Side-chain changes in an antibody Fv directed at a Methylophaga peptidase

The target is a peptidase from Methylophaga, or possibly one domain of it. The site lies mostly on β-strands, where many glutamates and aspartates are exposed alongside an arginine and some isoleucines.

Target sequence: MLFILPCHNLQADEDADRARMLKQRGDILPLEQVIQSAMAVKSGQILETELDEEDGRYIYELEILDDRGQVWELELDASTAELIELESED

Starting Fv: VH: EVQLVQSGAEVKKPGSSVKVSCKASGYDFNKKAISWVRQAPGQGLEWMGVIKIFKGKTNYAQKFQGRVTITADESTSTAYMELSSLRSEDTAVYYCARSLYSSAHYIGYWGQGTLVTVSS VL: NFMLTQPHSVSESPGKTVTISCTRSSGSIGSSFVQWYQQRPGSAPTTVIYENKKRPSGVPDRFSGSIDSSSNSASLTISGLKTEDEADYYCQSYDSSKKVIVFGGGTKLTVL

Co-folded model of the target and the binder:
């Protein structure tokens, strides 16, 4: 019998479960659609995604590595895929 | 309920340092950034810098570069701001402020403030 | 290194409407979102508007924000003024090239 819960990040597991429920309710878009919108702004390799929430507003935070090796931080509204923020890490 | 509770008022001599604490509760401390903003008597708000807790990344206003250090202790959910080489014009109320999102650009919540008085 | 300029003070009667301006000195006001903070005497600031026009939970809808690109400014509008609205109000934006938060100078609102 394999126990994996103590060795994993419980926050990441809770975030994934929350995102699935919110998508099923229609409160947010599928992550794949949000990624498509983000990639239209800045193409590259997704390094990280995170769903954040404040006062019922849902935000996807993404990090994208472009082909020049620059890391970009993006924030998109998870319900509309609207870009809120784009910033390079230099 | 999000709360930011700061340490008490301090009186300091010129040339010394001060370290103000900001204990956070009511949210996942890792997911947000903490900015420090000060307000001299009768003056407006002045941004000093920020820490993104998860990666420990800091960014400081140029005016304070070299004098300010912002740190955090995840085990106690507490952020700190240390200002060195104090002078009388550093007399102010110092606020910690939590970002609304992971980005530091939007302040969502404010601590109660800590008065630091610098006098000889 | 842009600045945000606010009127030093404004006043208006209870039940009326006031507008507080926030003018950006260089670059477009629309290049970054604008936030508004309320600070009552002796108290910490609180956020009343974020992302130009959005209200945090608990902020009444008589508070509204707007952007005017022709005057390169943001505005905070408070309708149905109440005496408890008497406070200092600060606008705030972000300079992405310098990676710094910029505050306006603040506006003292008096409700007469």
């Amino acid at each position: 019998m394999l126990f994996i819960l103590p060795c994993h990040n419980l926050q990441a597991d809770e975030d994934a479960d929350r995102a699935r429920m919110l998508k099923q309710r229609g409160d947010i878009l599928p992550l794949e659609q949000v990624i498509q919108s983000a990639m239209a702004v800045k193409s590259g390799q997704i390094l990280e995604t995170e769903l954040d929430e404040e006062d019922g507003r849902y935000i996807y935070e993404l990090e994208i590595l472009d082909d020049r090796g620059q890391v970009w931080e993006l924030e998109l509204d998870a319900s509309t895929a609207e870009l809120i923020e784009l910033e390079s890490e230099d | 309920e999000v709360q930011l509770v700061q340490s008490g008022a301090e009186v300091k001599k010129p040339g010394s340092s001060v370290k103000v604490s900001c204990k956070a509760s009511g949210y996942d401390f890792n997911k947000k950034a903490i900015s420090w903003v000060r307000q001299a008597p009768g003056q407006g708000l002045e941004w000093m810098g920020v820490i993104k807790i998860f990666k420990g990344k800091t960014n400081y206003a140029q005016k304070f570069q070299g004098r300010v250090t912002i740190t955090a202790d995840e085990s106690t959910s507490t952020a700190y701001m240390e200002l060195s080489s104090l002078r009388s014009e550093d007399t102010a109320v110092y606020y910690c402020a939590r970002s609304l999102y992971s980005s530091a650009h939007y302040i969502g919540y404010w601590g109660q403030g800590t008065l630091v008085t610098v006098s000889s | 290194n842009f600045m945000l300029t606010q009127p030093h003070s404004v006043s208006e009667s209870p039940g009326k409407t006031v507008t507080i301006s926030c003018t950006r000195s260089s670059g477009s006001i629309g290049s970054s979102f604008v936030q508004w903070y309320q600070q009552r005497p002796g108290s910490a600031p609180t956020t009343v508007i974020y992302e130009n026009k959005k209200r945090p939970s608990g902020v009444p809808d008589r508070f509204s924000g707007s952007i005017d690109s022709s005057s390169n400014s943001a505005s905070l509008t408070i309708s149905g003024l109440k005496t408890e609205d008497e406070a200092d109000y600060y606008c705030q934006s972000y300079d992405s090239s310098k990676k710094v938060i910029v505050f306006g100078g603040g506006t003292k609102l008096t409700v007469l």

All structures and effects described here come from a structural model and remain unverified predictions. Numbering is sequential along each chain. Antibody residues are marked VH or VL, and unmarked residues belong to the target. Each mutant is compared with the parent sequence, the best design so far, which at first is the starting Fv.

With methionine in place of VL Phe33, predicted binding is down. In the parent sequence this CDR-L1 ring rests against target Ile84. The mutant cannot be placed reliably on the target, but a flexible methionine may cover the isoleucine less well than a flat ring does.

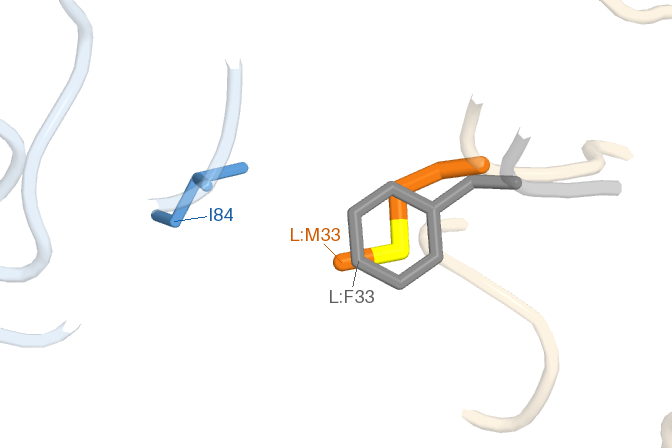
Methionine in place of VL Phe33 near Ile84, with the old side chain gray, the new one orange and the target blue. Throughout, dashed lines are the polar contacts of just the one model drawn; only those that persist from model to model count as bonds in the text.

For serine in place of VL Glu51, the predicted verdict is a greatly impaired binder. This CDR-L2 glutamate forms a salt bridge with target Arg57 and touches Ile84. The mutant's pose is uncertain, though serine has neither the charge nor the reach of glutamate, which could account for the loss.

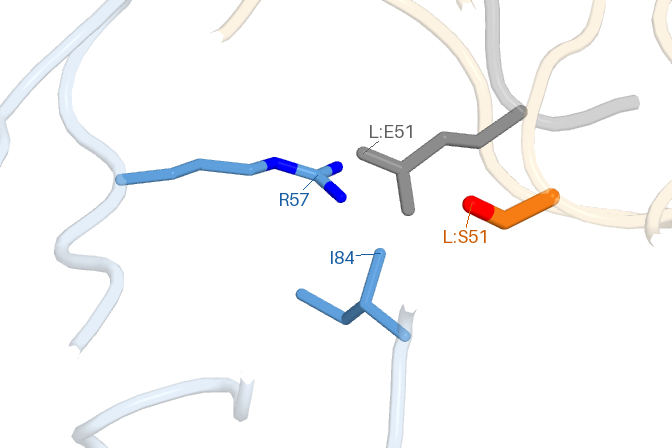
Serine in place of VL Glu51, with target Arg57 and Ile84.

The mutant with arginine in place of VH Tyr109 shows poorer predicted binding. The CDR-H3 tyrosine lies against target Glu54 and hydrogen bonds to it. No dependable contacts emerge for arginine, and a complementary charge apparently cannot make up for the ring and its hydroxyl.

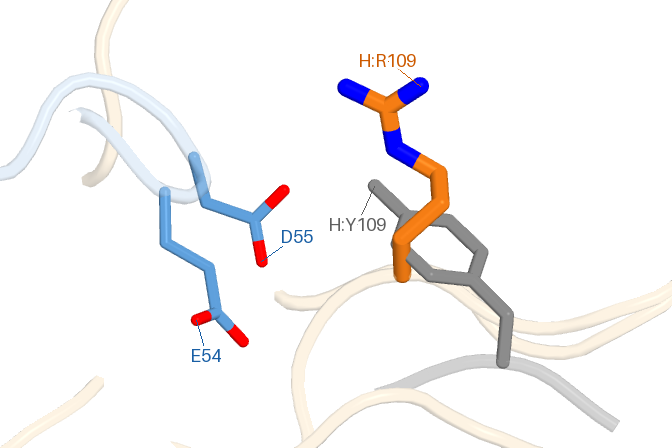
Arginine in place of VH Tyr109, with target Glu54 and Asp55.

With tryptophan in place of VH His105, computed binding is sharply down. This CDR-H3 histidine fits against target Glu85 and Glu87 and hydrogen bonds to both. The mutant's geometry is unresolved, but the larger indole probably suits this polar niche poorly.

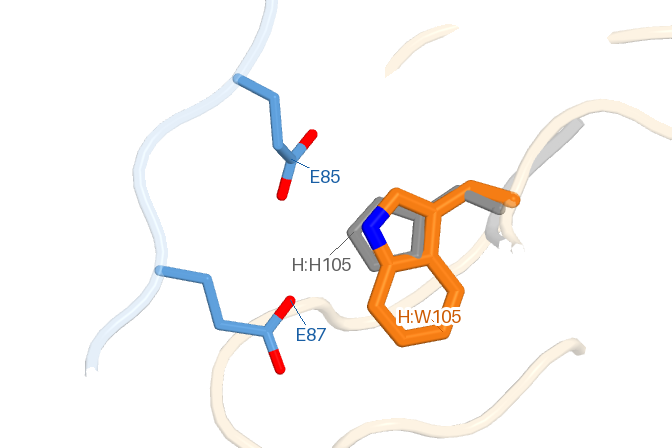
Tryptophan in place of VH His105, overlaid on the parent pose, with target Glu85 and Glu87.

For alanine in place of VH Lys32, the model's verdict is a severely impaired binder. The CDR-H1 lysine makes salt bridges with target Asp52 and Glu54. A methyl group cannot do so, which is the likely cause, although the mutant has no trustworthy pose to inspect.

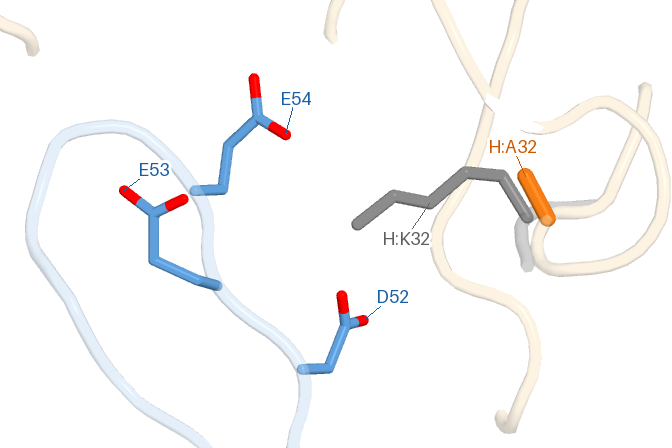
Alanine in place of VH Lys32, overlaid on the parent pose, with target Asp52, Glu53 and Glu54.

The mutant with tyrosine in place of VH Lys52 shows far poorer predicted binding. In CDR-H2, the lysine pairs with target Glu73. Where the tyrosine would settle is unclear, and both the lost charge and the added bulk may contribute.

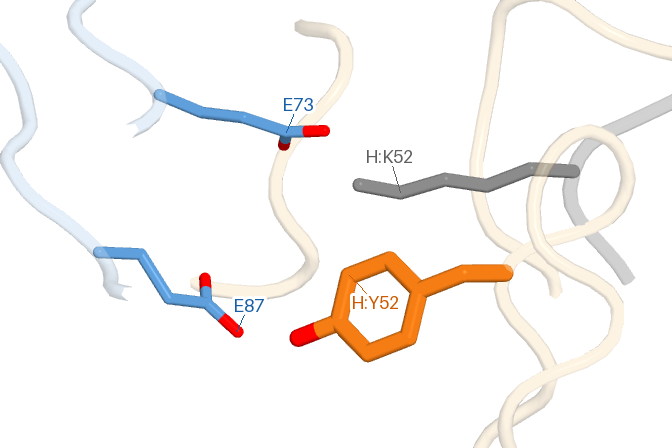
Tyrosine in place of VH Lys52, with target Glu73 and Glu87.

With alanine in place of VH Ser103, expected binding is down. This CDR-H3 serine hydrogen bonds to target Glu75 through its backbone, which alanine could also do. The mutant is not placed with confidence, and the contacts do not explain the result.

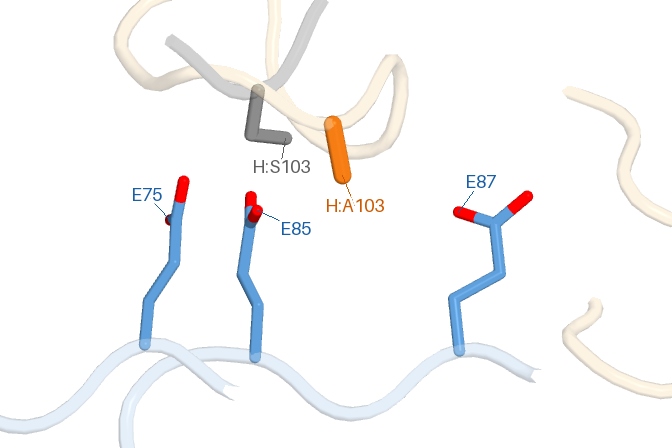
Alanine in place of VH Ser103, with target Glu75, Glu85 and Glu87.

For lysine in place of VH Phe54, the predicted verdict is an improved binder. The CDR-H2 phenylalanine has no lasting contact with the target, whereas lysine forms salt bridges with Glu48 and Glu50. Elsewhere, VH Lys52 gains a bridge to Glu87 and the VH Ser103 side chain a hydrogen bond to Glu75, while VL Lys54 comes away from Arg57. The gain plausibly comes from giving an idle position a charge that complements its neighbors. This mutant becomes the parent sequence.

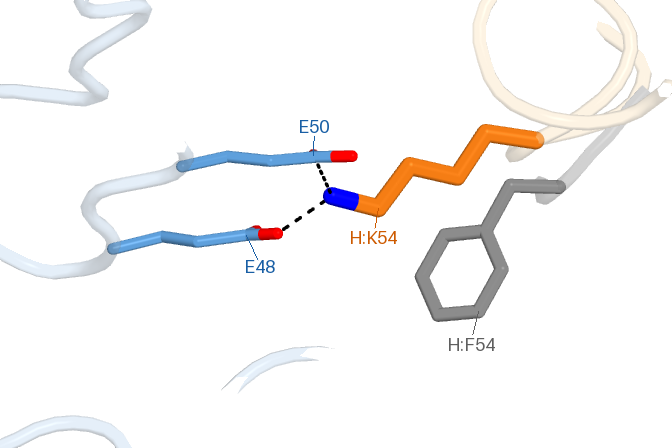
Lysine in place of VH Phe54, with target Glu48 and Glu50.

The mutant with lysine in place of VL Ser57 shows essentially unchanged predicted binding. The CDR-L2 serine hydrogen bonds to target Asp55 through backbone and side chain, while lysine only grazes it. This loop contact seems to matter little, and the change is not kept.

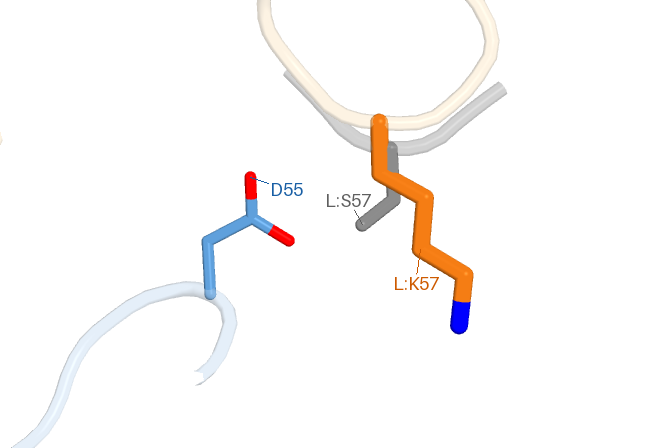
Lysine in place of VL Ser57, with target Asp55.

With threonine in place of VL Lys99, predicted binding is down. The CDR-L3 lysine lies along target Glu87 and hydrogen bonds to the backbone of Ser88. Threonine hydrogen bonds to Glu87 but appears too short to reach Ser88. Hydrogen bonds are also lost from VH Ser103 to Glu75, VH His105 to Glu87 and the VL Ser57 backbone to Asp55.

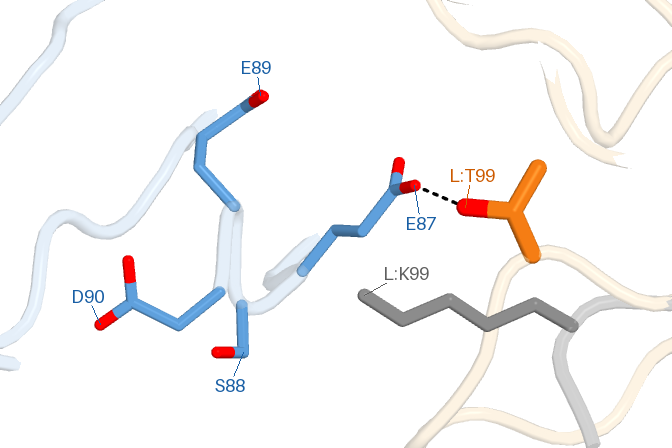
Threonine in place of VL Lys99, with target Glu87, Ser88, Glu89 and Asp90.

For arginine in place of VH Lys52, the computed verdict is an impaired binder. Lysine now bridges target Glu73 and Glu87. Arginine keeps only Glu73, and VL Lys99 trades its packing against Glu87 for a salt bridge. Together with the tyrosine mutant, this suggests that both the charge and the shape of lysine matter here.

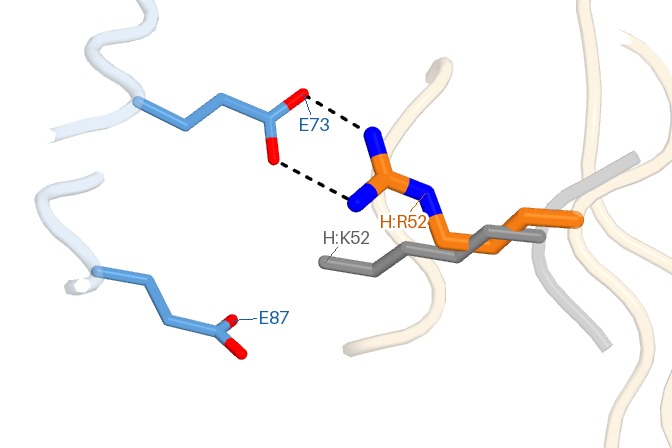
Arginine in place of VH Lys52, with target Glu73 and Glu87.

The mutant with arginine in place of VH Ser102 shows better predicted binding. The CDR-H3 serine hydrogen bonds to target Glu61 and Glu75. Arginine stays against Glu61, bonding to it through the backbone, and extends to form salt bridges with Glu48, Glu50 and Glu63. New packing also appears between VH Tyr101 and Glu75, and VL Lys54 returns to Arg57. A long cation probably helps by reaching carboxylates that serine cannot. The change is carried forward.

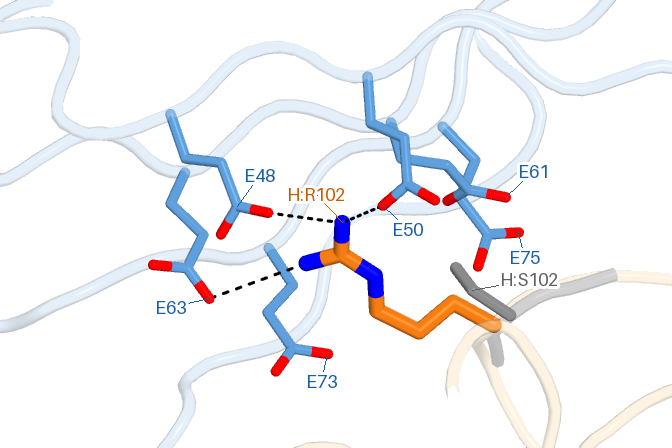
Arginine in place of VH Ser102, with target Glu48, Glu50, Glu61, Glu63 and Glu75.

With aspartate in place of VL Glu51, modelled binding is sharply down. The salt bridge to target Arg57 survives, and VH His105 gains packing against Glu87. However, VH Tyr106 leaves Ile84, and hydrogen bonds from VL Tyr94 to Glu87 and VL Lys99 to Ser88 disappear. Holding the bridge with a shorter side chain may pull the Fv out of position. As with serine, reach seems to be at issue.

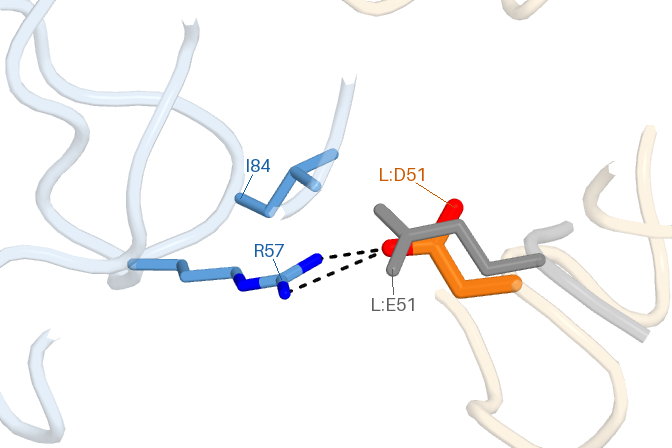
Aspartate in place of VL Glu51, with target Arg57 and Ile84.

For isoleucine in place of VH Ser103, the predicted verdict is a greatly impaired binder. In the current parent sequence, serine bonds to target Glu75 through both hydroxyl and backbone. The mutant yields no reliable structure. Alanine and isoleucine both lack the hydroxyl, and the branched isoleucine may also crowd the nearby carboxylates.

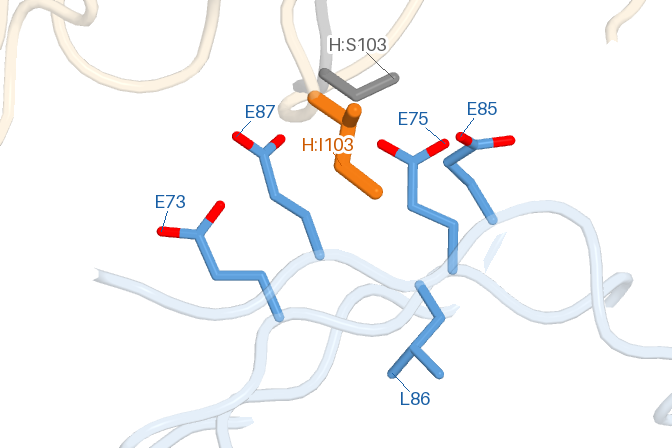
Isoleucine in place of VH Ser103, with target Glu73, Glu75, Glu85 and Glu87.

The mutant with lysine in place of VH Tyr106 shows better computed binding. The CDR-H3 tyrosine touches target Ile84 and hydrogen bonds to Glu85. Lysine instead lies along Glu85 and forms a salt bridge with it, a likely source of the gain. Other contacts shift too: VH His105 packs against Glu87, VH Tyr109 packs against Glu54, and VH Lys31 exchanges its Glu50 bridge for a hydrogen bond to the Leu51 backbone. VH Tyr101 and VL Lys54 lose their packing with Ile84 and Arg57, respectively. This mutant becomes the parent sequence.

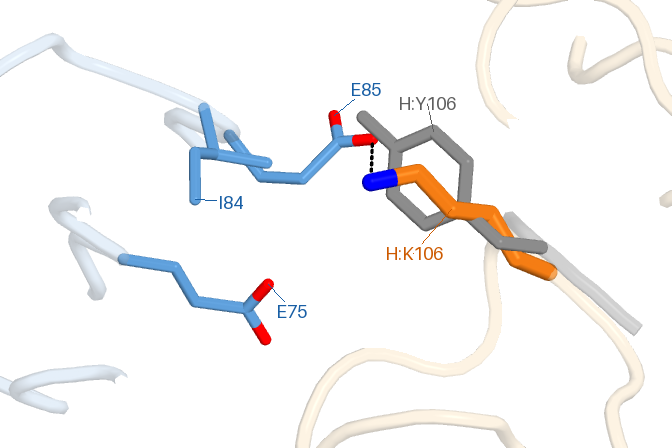
Lysine in place of VH Tyr106, with target Glu75, Ile84 and Glu85.

With phenylalanine in place of VH Arg98, predicted binding is down. The arginine, at the base of CDR-H3, pairs with target Glu54, whereas phenylalanine finds no steady partner. Among other shifts, VH Lys31 regains its Glu50 bridge, but VH Ser103 loses its side-chain bond to Glu75 and packing around Glu87 loosens. The missing ion pair is the simplest explanation.

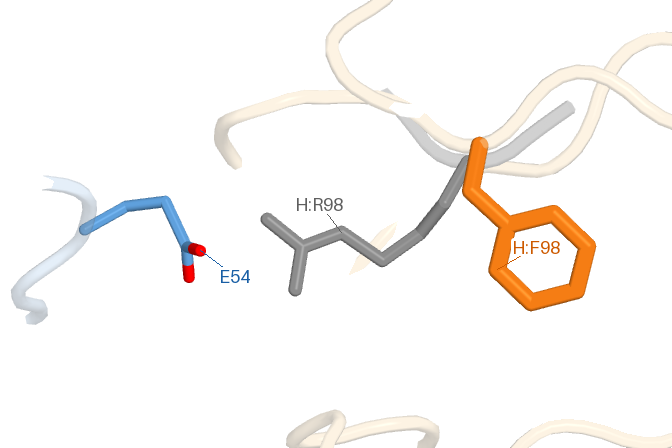
Phenylalanine in place of VH Arg98, with target Glu54.

The best design overall has lysine in place of VH Phe54, arginine in place of VH Ser102 and lysine in place of VH Tyr106. Its interface is modelled with confidence, and it is predicted to bind far better than the starting Fv.

Final Fv: VH: EVQLVQSGAEVKKPGSSVKVSCKASGYDFNKKAISWVRQAPGQGLEWMGVIKIKKGKTNYAQKFQGRVTITADESTSTAYMELSSLRSEDTAVYYCARSLYRSAHKIGYWGQGTLVTVSS VL: NFMLTQPHSVSESPGKTVTISCTRSSGSIGSSFVQWYQQRPGSAPTTVIYENKKRPSGVPDRFSGSIDSSSNSASLTISGLKTEDEADYYCQSYDSSKKVIVFGGGTKLTVL

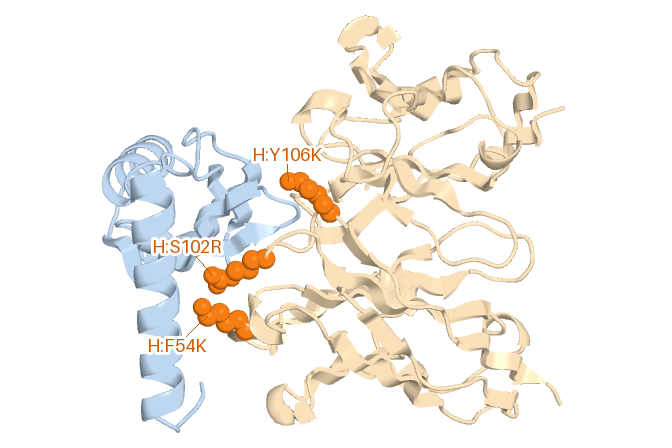
The final complex, with the target pale blue, the Fv pale orange and the changed side chains as orange spheres.

The predictions favor a binder whose positive side chains reach particular carboxylates on this target. They favor VH Lys32 and VH Arg98 at Glu54, VH Lys52 between Glu73 and Glu87, VH Lys54 and VH Arg102 in the cluster of Glu48, Glu50 and Glu63, and VH Lys106 at Glu85. Around these they favor a small hydroxyl at VH Ser103, hydrogen-bonding rings at VH His105 and VH Tyr109, an aromatic VL Phe33 against Ile84, a long VL Lys99 reaching Ser88, and the full length of VL Glu51 opposite Arg57.

They weigh against removing paired charges and against adding bulk at VH Ser103 or VH His105. Positive charge alone is not enough, since it brings no predicted gain at VL Ser57 and a loss at VH Tyr109. Even changes that conserve charge are disfavored at VH Lys52 and VL Glu51, where length and shape appear to matter as well.